# An antibody Fv against the RecR Toprim domain, swap by swap

The starting design is an antibody Fv set against the Toprim domain of recombination protein RecR from Phytoplasma mali. All structures and binding outcomes here are computed, not measured.

Target sequence: STIMIVADNRDVYCFEKINHYHGLYHILGGLIDFSRCIKPENLNFNSLKDRLKTIKEIIIATNSTLEGEITATYSKKFLKKYLKDEKIKITKLAYGIP

Starting design: VH: QVQLQESGPGLVKPSETLSLTCTVSGFSVSNYILHWVRQAPGKGLEWLGVIDPSRSTEYNTPFTSRLTISVDTSKNQFSLKLSSVTAADTAVYYCARTEGTYILHWGQGTLVTVSS VL: EIVLTQSPDFQSVTPKEKVTITCRASQSVYLLLHWYQQKPDQSPKLLIKHADELMSGIPSRFSGSGSGTDFTLTINSLEAEDAATYYCQQVAILPDTFGQGTKLEIK

Predicted starting complex, target first:
Amino acid sequence: STIMIVADNRDVYCFEKINHYHGLYHILGGLIDFSRCIKPENLNFNSLKDRLKTIKEIIIATNSTLEGEITATYSKKFLKKYLKDEKIKITKLAYGIP
Amino acid sequence: QVQLQESGPGLVKPSETLSLTCTVSGFSVSNYILHWVRQAPGKGLEWLGVIDPSRSTEYNTPFTSRLTISVDTSKNQFSLKLSSVTAADTAVYYCARTEGTYILHWGQGTLVTVSS
Amino acid sequence: EIVLTQSPDFQSVTPKEKVTITCRASQSVYLLLHWYQQKPDQSPKLLIKHADELMSGIPSRFSGSGSGTDFTLTINSLEAEDAATYYCQQVAILPDTFGQGTKLEIK
Repeated sequence: STIMIVADNRDVYCFEKINHYHGLYHILGGLIDFSRCIKPENLNFNSLKDRLKTIKEIIIATNSTLEGEITATYSKKFLKKYLKDEKIKITKLAYGIP
Repeated sequence: QVQLQESGPGLVKPSETLSLTCTVSGFSVSNYILHWVRQAPGKGLEWLGVIDPSRSTEYNTPFTSRLTISVDTSKNQFSLKLSSVTAADTAVYYCARTEGTYILHWGQGTLVTVSS
Repeated sequence: EIVLTQSPDFQSVTPKEKVTITCRASQSVYLLLHWYQQKPDQSPKLLIKHADELMSGIPSRFSGSGSGTDFTLTINSLEAEDAATYYCQQVAILPDTFGQGTKLEIK
């Protein structure tokens, strides 16, 4: 199965409206922004690791902002830390959020 | 192939506005995070500011009242305007595009001299 | 603002020697630190992203390490073409900042 990592509920609405994606969503609850003291521990990363056991593909879908790119970078490193099976595919959408 | 090229006057008088344009090819300015960076002669790199695809801008603190970064989608260009310039604004100016969090693509740079 | 302090400011180096350049951040930038090389009259060139990820096409004699506040760029066996100025950059907290630079020259 496939899980898409998004920042908030509005992203889920946008992707569902396009109706091309039919997998699961994981909502982080925001984007990493160290200037505003929004750190990875303030977002839903811990609950993500509990969802990875049956996942074969992970799509990172944060936006093209500095915060979005930082969050995507952290998400990728976080996932690689907890994934022991290197067969799991991790991709980032280039510009996917309508 | 991704390319960026700065253009504008090489000489600007004190108190006037420095205006530069970055013309790009190989990508759309509307889709990427874009930066301006400068380097005074013999000095280090200084980050000036950024514009993202949502047209949101952030400027380095000393420049917040004088700097404007904007995008012209129809010409596939983005620009820098720095008002009230002094000799301290003499520098090589670079436009740049990030990949993820890092700058991978730089223009060749253009020297702007502020002098009477 | 995060201050990045590089050491040394300048070093004259014999070919084939190991060179170590450090970058210290005034507060944690996690792994959001990049290294650039700049030769005279040229634009900066990205060498290493995210502290330790060597960019494609960069010789393997270059490596990076560190996280948080203390970072190191290592040139394992210096070549003449490595004479340049090296900059670290943090992108964790706006404004983005660069270190003051480290100039390497060949003896």

Binder residues carry H: for the heavy chain or L: for the light chain, while target residues have no prefix. Numbering is sequential along each chain and follows no antibody scheme.

The Fv sits over a target helix and its neighbouring loops. H:I33 lies across S64, T65 and L66, flanked by H:P53 on S64 and H:D52 on T65. H:T101 meets E69 and I70, while H:N31 and H:Y32 rest on Y95. The light chain follows the helix, with L:L94 on L66, L:L32 on I70, L:H50 on T73 and L:L31 on K77, which also forms a salt bridge with L:E53. L:Y30, L:A92 and L:I93 gather around F34. This design is the current lead until a candidate beats it.

## 1. L:V91Y

The predicted verdict on L:V91Y is reduced binding. The valine in CDR-L3 only grazes I70, and with tyrosine the Fv cannot be placed reliably on the target. There may be too little room for a ring, and valine stays.

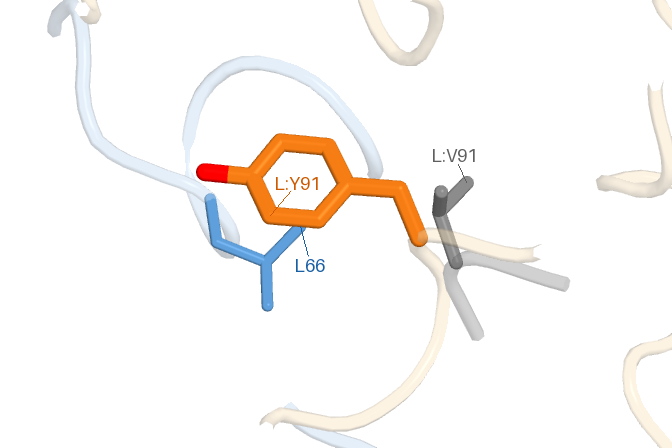
L:V91Y beside target L66, with the old side chain gray, the new one orange and target residues blue. These views use one predicted model apiece and draw its polar contacts as dashes; only those that persist from model to model count as bonds in the text.

## 2. H:G100A and L:H50Y

Following H:G100A and L:H50Y, the target is expected to be bound far worse than by the current lead. The CDR-H3 glycine brushes E69, and the CDR-L2 histidine rests on T73. Both swaps add bulk beside the helix, and no dependable pose emerges. Crowding is plausible, but neither swap can be blamed individually. Both are dropped.

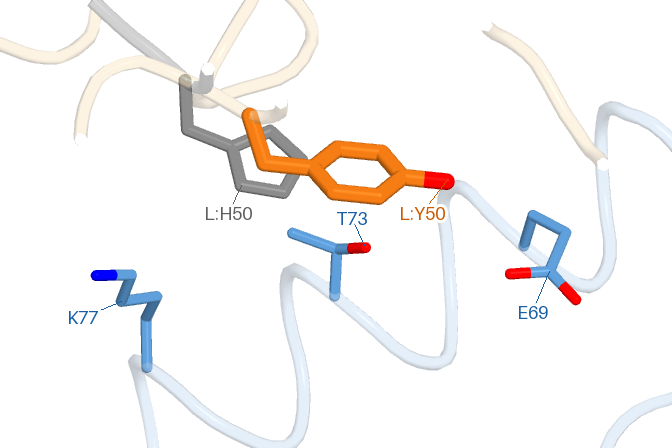
L:H50Y with target E69, T73 and K77.

## 3. H:N31F

If you make H:N31F in this binder, predicted binding goes up. This CDR-H1 position trades asparagine's contact with Y95 for a phenylalanine lying against G96, where the lack of a side chain lets a ring approach the backbone. Across the interface, L:L32 gains a contact with F34 as L:A92 loses its hold there, so the benefit need not be local. This candidate becomes the current lead.

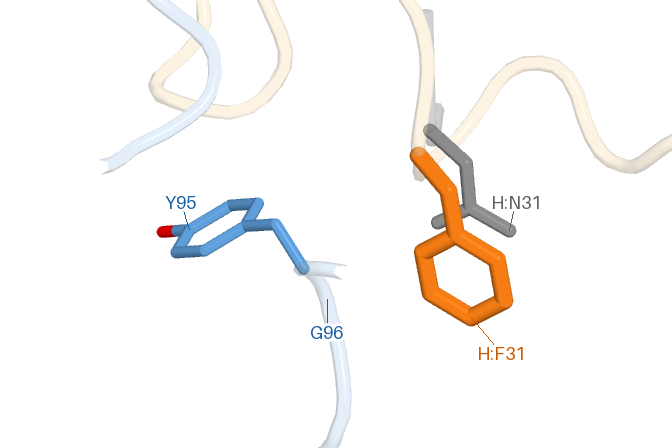
H:N31F with target Y95 and G96.

## 4. H:D52E

H:D52E, when placed in the current lead, leaves modelled binding about where it was. The longer CDR-H2 side chain keeps the T65 contact and adds a hydrogen bond to the backbone of L66, while H:Y32 settles against Y95. However, the glutamate also brings its negative charge near E67, and repulsion may cancel the gain. The swap is not kept.

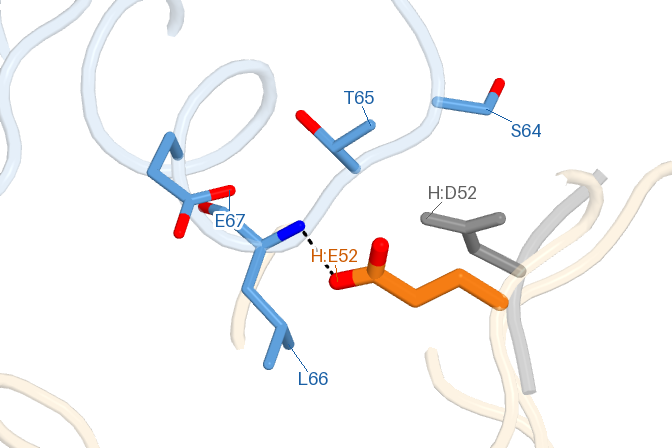
H:D52E with target S64, T65, L66 and E67.

## 5. L:A92V

It would seem that L:A92V leaves predicted affinity much lower. In the current lead, this CDR-L3 alanine only skims F34 and I70. Valine presses on F34, but L:L32 loses its own contact with that ring. The branched side chain may disturb the fit of its neighbours, so a new contact is not necessarily a net gain. Alanine stays.

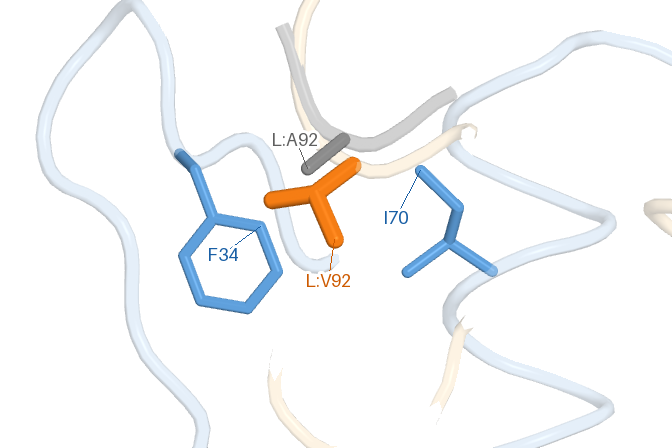
L:A92V with target F34 and I70.

## 6. H:I33N and H:D52E

The computed verdict on H:I33N with H:D52E is sharply reduced binding. The CDR-H1 isoleucine spans S64, T65 and L66, and the aspartate touches T65, but the candidate has no trustworthy pose. Since H:D52E alone is roughly neutral in the same lead, suspicion falls on H:I33N, which puts a polar amide where a hydrophobic side chain was packed. Neither swap is kept.

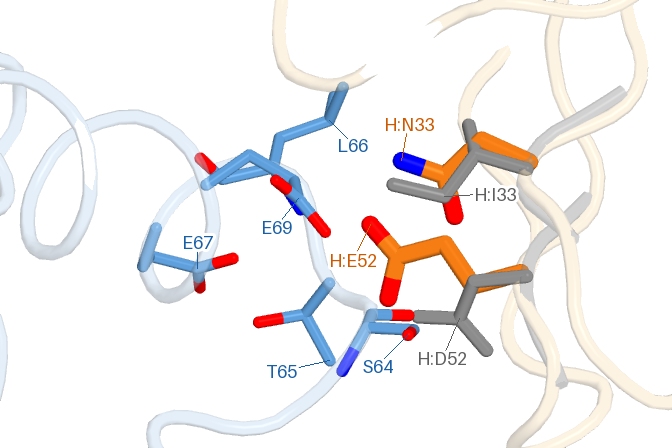
H:I33N and H:D52E laid onto the earlier design's pose, with target S64, T65, L66, E67 and E69.

## 7. H:T101Y

Following H:T101Y, the target is predicted to be bound far more weakly than by the current lead. The compact CDR-H3 threonine fits against E69 and I70, whereas tyrosine leaves the Fv's placement uncertain. A large ring probably cannot fit so close to the helix. Threonine stays.

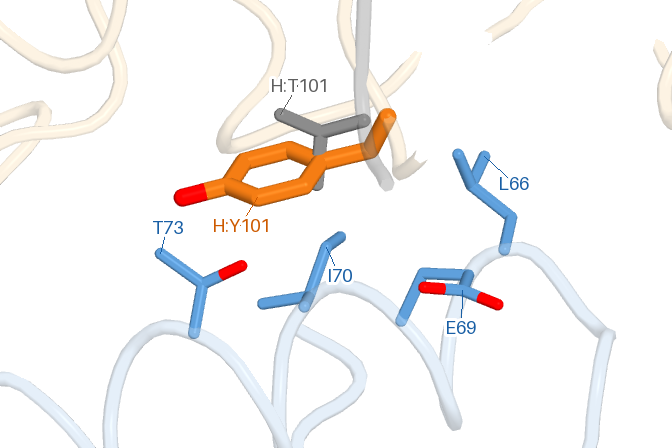
H:T101Y with target L66, E69, I70 and T73.

## 8. L:L31D

If you make L:L31D, computed binding goes up. Leucine in CDR-L1 merely leans on K77, whereas aspartate forms a salt bridge with it. Giving this positively charged lysine an acidic partner alongside L:E53 likely explains the gain. The current lead now carries H:N31F and L:L31D.

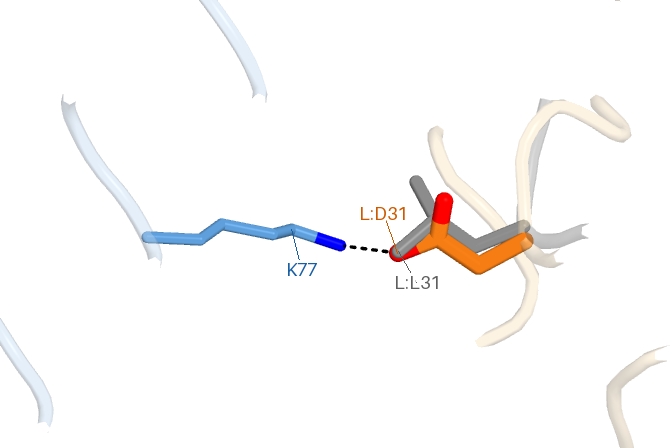
L:L31D with target K77.

## 9. H:I33E and L:D31L

H:I33E and L:D31L, when placed in the current lead, shift predicted binding very unfavorably, and no reliable pose is found. One swap replaces the isoleucine covering S64, T65 and L66 with a charge that would be costly to bury. The other removes the aspartate that pairs with K77. Both may contribute, in unknown shares, and both are discarded.

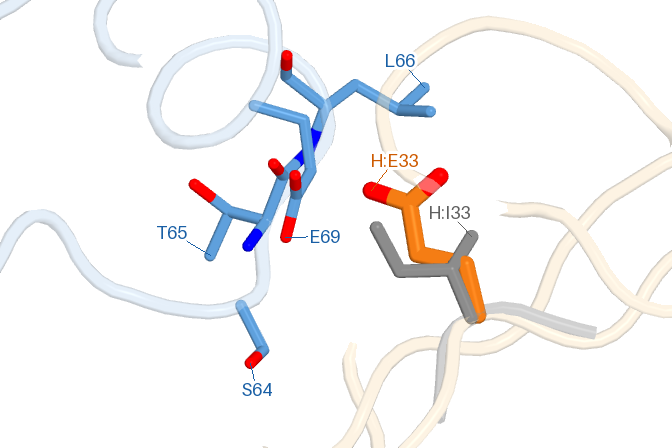
H:I33E laid onto the earlier design's pose, with target S64, T65, L66 and E69.

## 10. H:D52N

It would seem that H:D52N leaves modelled affinity roughly where it was. Asparagine, similar in shape to aspartate but uncharged, keeps the T65 contact, and H:V50 picks up a contact with L66. A negative charge thus appears dispensable here. The current lead is unchanged.

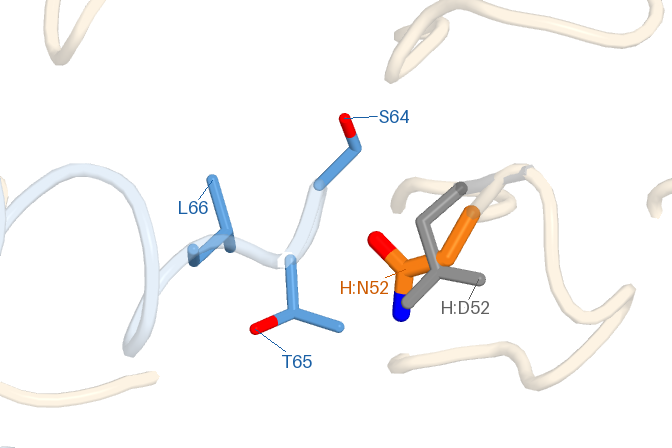
H:D52N with target S64, T65 and L66.

## 11. L:Y30M

The verdict on L:Y30M is a large drop in predicted binding. Methionine in CDR-L1 touches F34, as tyrosine does, and also reaches Y74. Elsewhere, L:A92 regains F34 and H:D52 loses T65. These contacts do not readily explain so large a drop, though a rigid ring may support F34 better than a flexible chain does. Tyrosine stays.

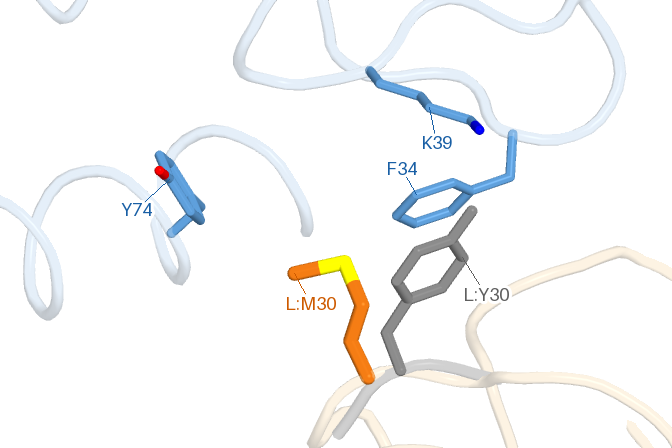
L:Y30M with target F34, K39 and Y74.

## 12. H:D52E and L:D96H

Following H:D52E and L:D96H, the target is expected to be bound better than by the current lead. The glutamate again keeps T65, hydrogen-bonds to the L66 backbone and sits near the like-charged E67. In CDR-L3, an aspartate with no lasting target contact becomes a histidine resting on L66.

H:D52E alone makes little difference in an earlier lead, which hints that covering L66, or removing a nearby charge, matters. But L:D96H is never tested alone, so the credit goes to the pair. Both swaps join the current lead.

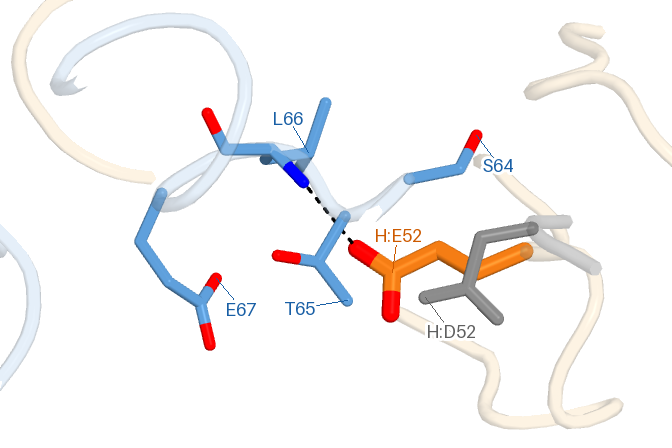
H:D52E in this candidate, with target S64, T65, L66 and E67.

## 13. H:F31Y

If you make H:F31Y, predicted binding more or less stays put. Tyrosine lies against G96 just as phenylalanine does, and its hydroxyl apparently adds little. Phenylalanine is retained.

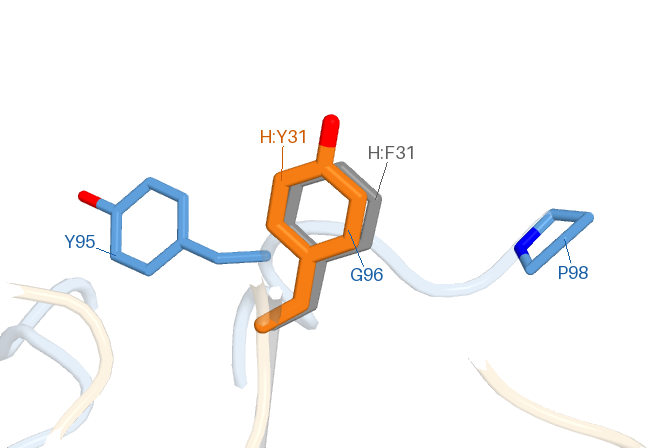
H:F31Y with target Y95, G96 and P98.

## 14. H:R55G

H:R55G, when placed in the current lead, leaves computed binding essentially where it was. Neither arginine nor glycine at this CDR-H2 position makes a persistent contact with the target, which probably explains why so drastic a swap matters so little. It is not carried forward.

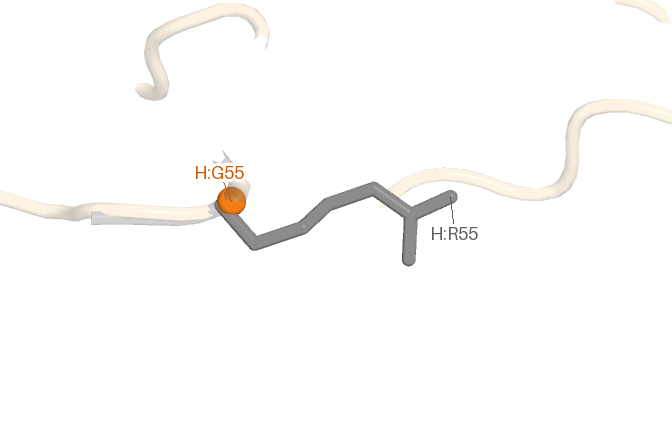
H:R55G, with no target residue close enough to be drawn.

## 15. H:F31S

It would seem that H:F31S leaves expected affinity about the same. Serine gives up G96 and touches Y95, as the starting asparagine does. This complicates candidate 3: if serine matches phenylalanine, a ring on G96 can hardly be required. The contacts do not explain why asparagine fares worse. The current lead keeps phenylalanine.

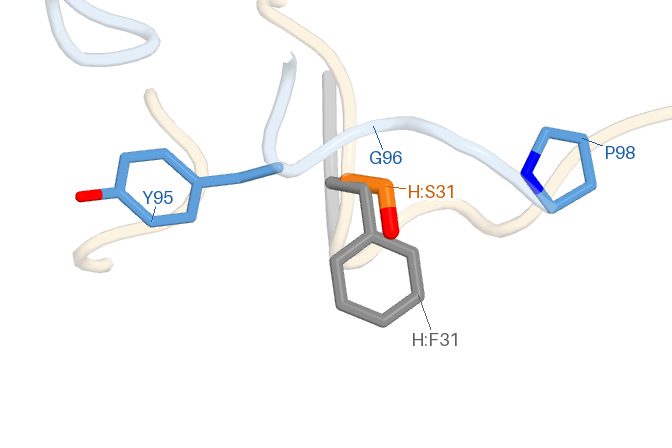
H:F31S with target Y95, G96 and P98.

## What this target wants from a binder

Candidate 12 is the best design overall, carrying H:N31F, H:D52E, L:L31D and L:D96H. It is predicted to bind far better than the start, and its interface is modelled with confidence. In that interface, L:H50 also reaches K77, and L:L94 makes a backbone hydrogen bond to S35.

Final design: VH: QVQLQESGPGLVKPSETLSLTCTVSGFSVSFYILHWVRQAPGKGLEWLGVIEPSRSTEYNTPFTSRLTISVDTSKNQFSLKLSSVTAADTAVYYCARTEGTYILHWGQGTLVTVSS VL: EIVLTQSPDFQSVTPKEKVTITCRASQSVYDLLHWYQQKPDQSPKLLIKHADELMSGIPSRFSGSGSGTDFTLTINSLEAEDAATYYCQQVAILPHTFGQGTKLEIK

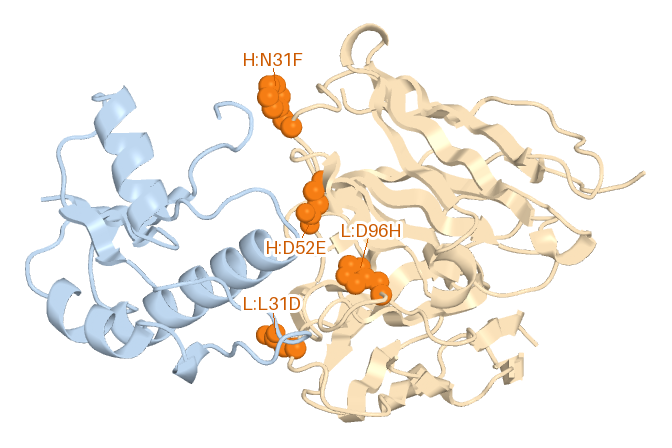
The whole final complex, with the target pale blue, the binder pale orange and the side chains that differ from the start as orange spheres.

The predictions favor close packing around L66 and F34, with acidic partners for K77. That means hydrophobic H:I33 across S64 to L66, with L:L94 and the pair H:E52 and L:H96 also engaging L66. Around F34, they favor aromatic L:Y30 beside aliphatic L:L32 and L:I93. At K77, L:D31 and L:E53 supply the complementary charge.

They also favor keeping L:V91, L:A92 and H:T101 compact. There is more freedom at H:F31, where tyrosine or serine does about as well, and at H:R55, which tolerates glycine. The changes to avoid, by these predictions, are extra bulk at the compact positions, enlarging H:G100 and L:H50 together, trading the L:Y30 ring for methionine and, probably, putting a polar or charged side chain in place of H:I33.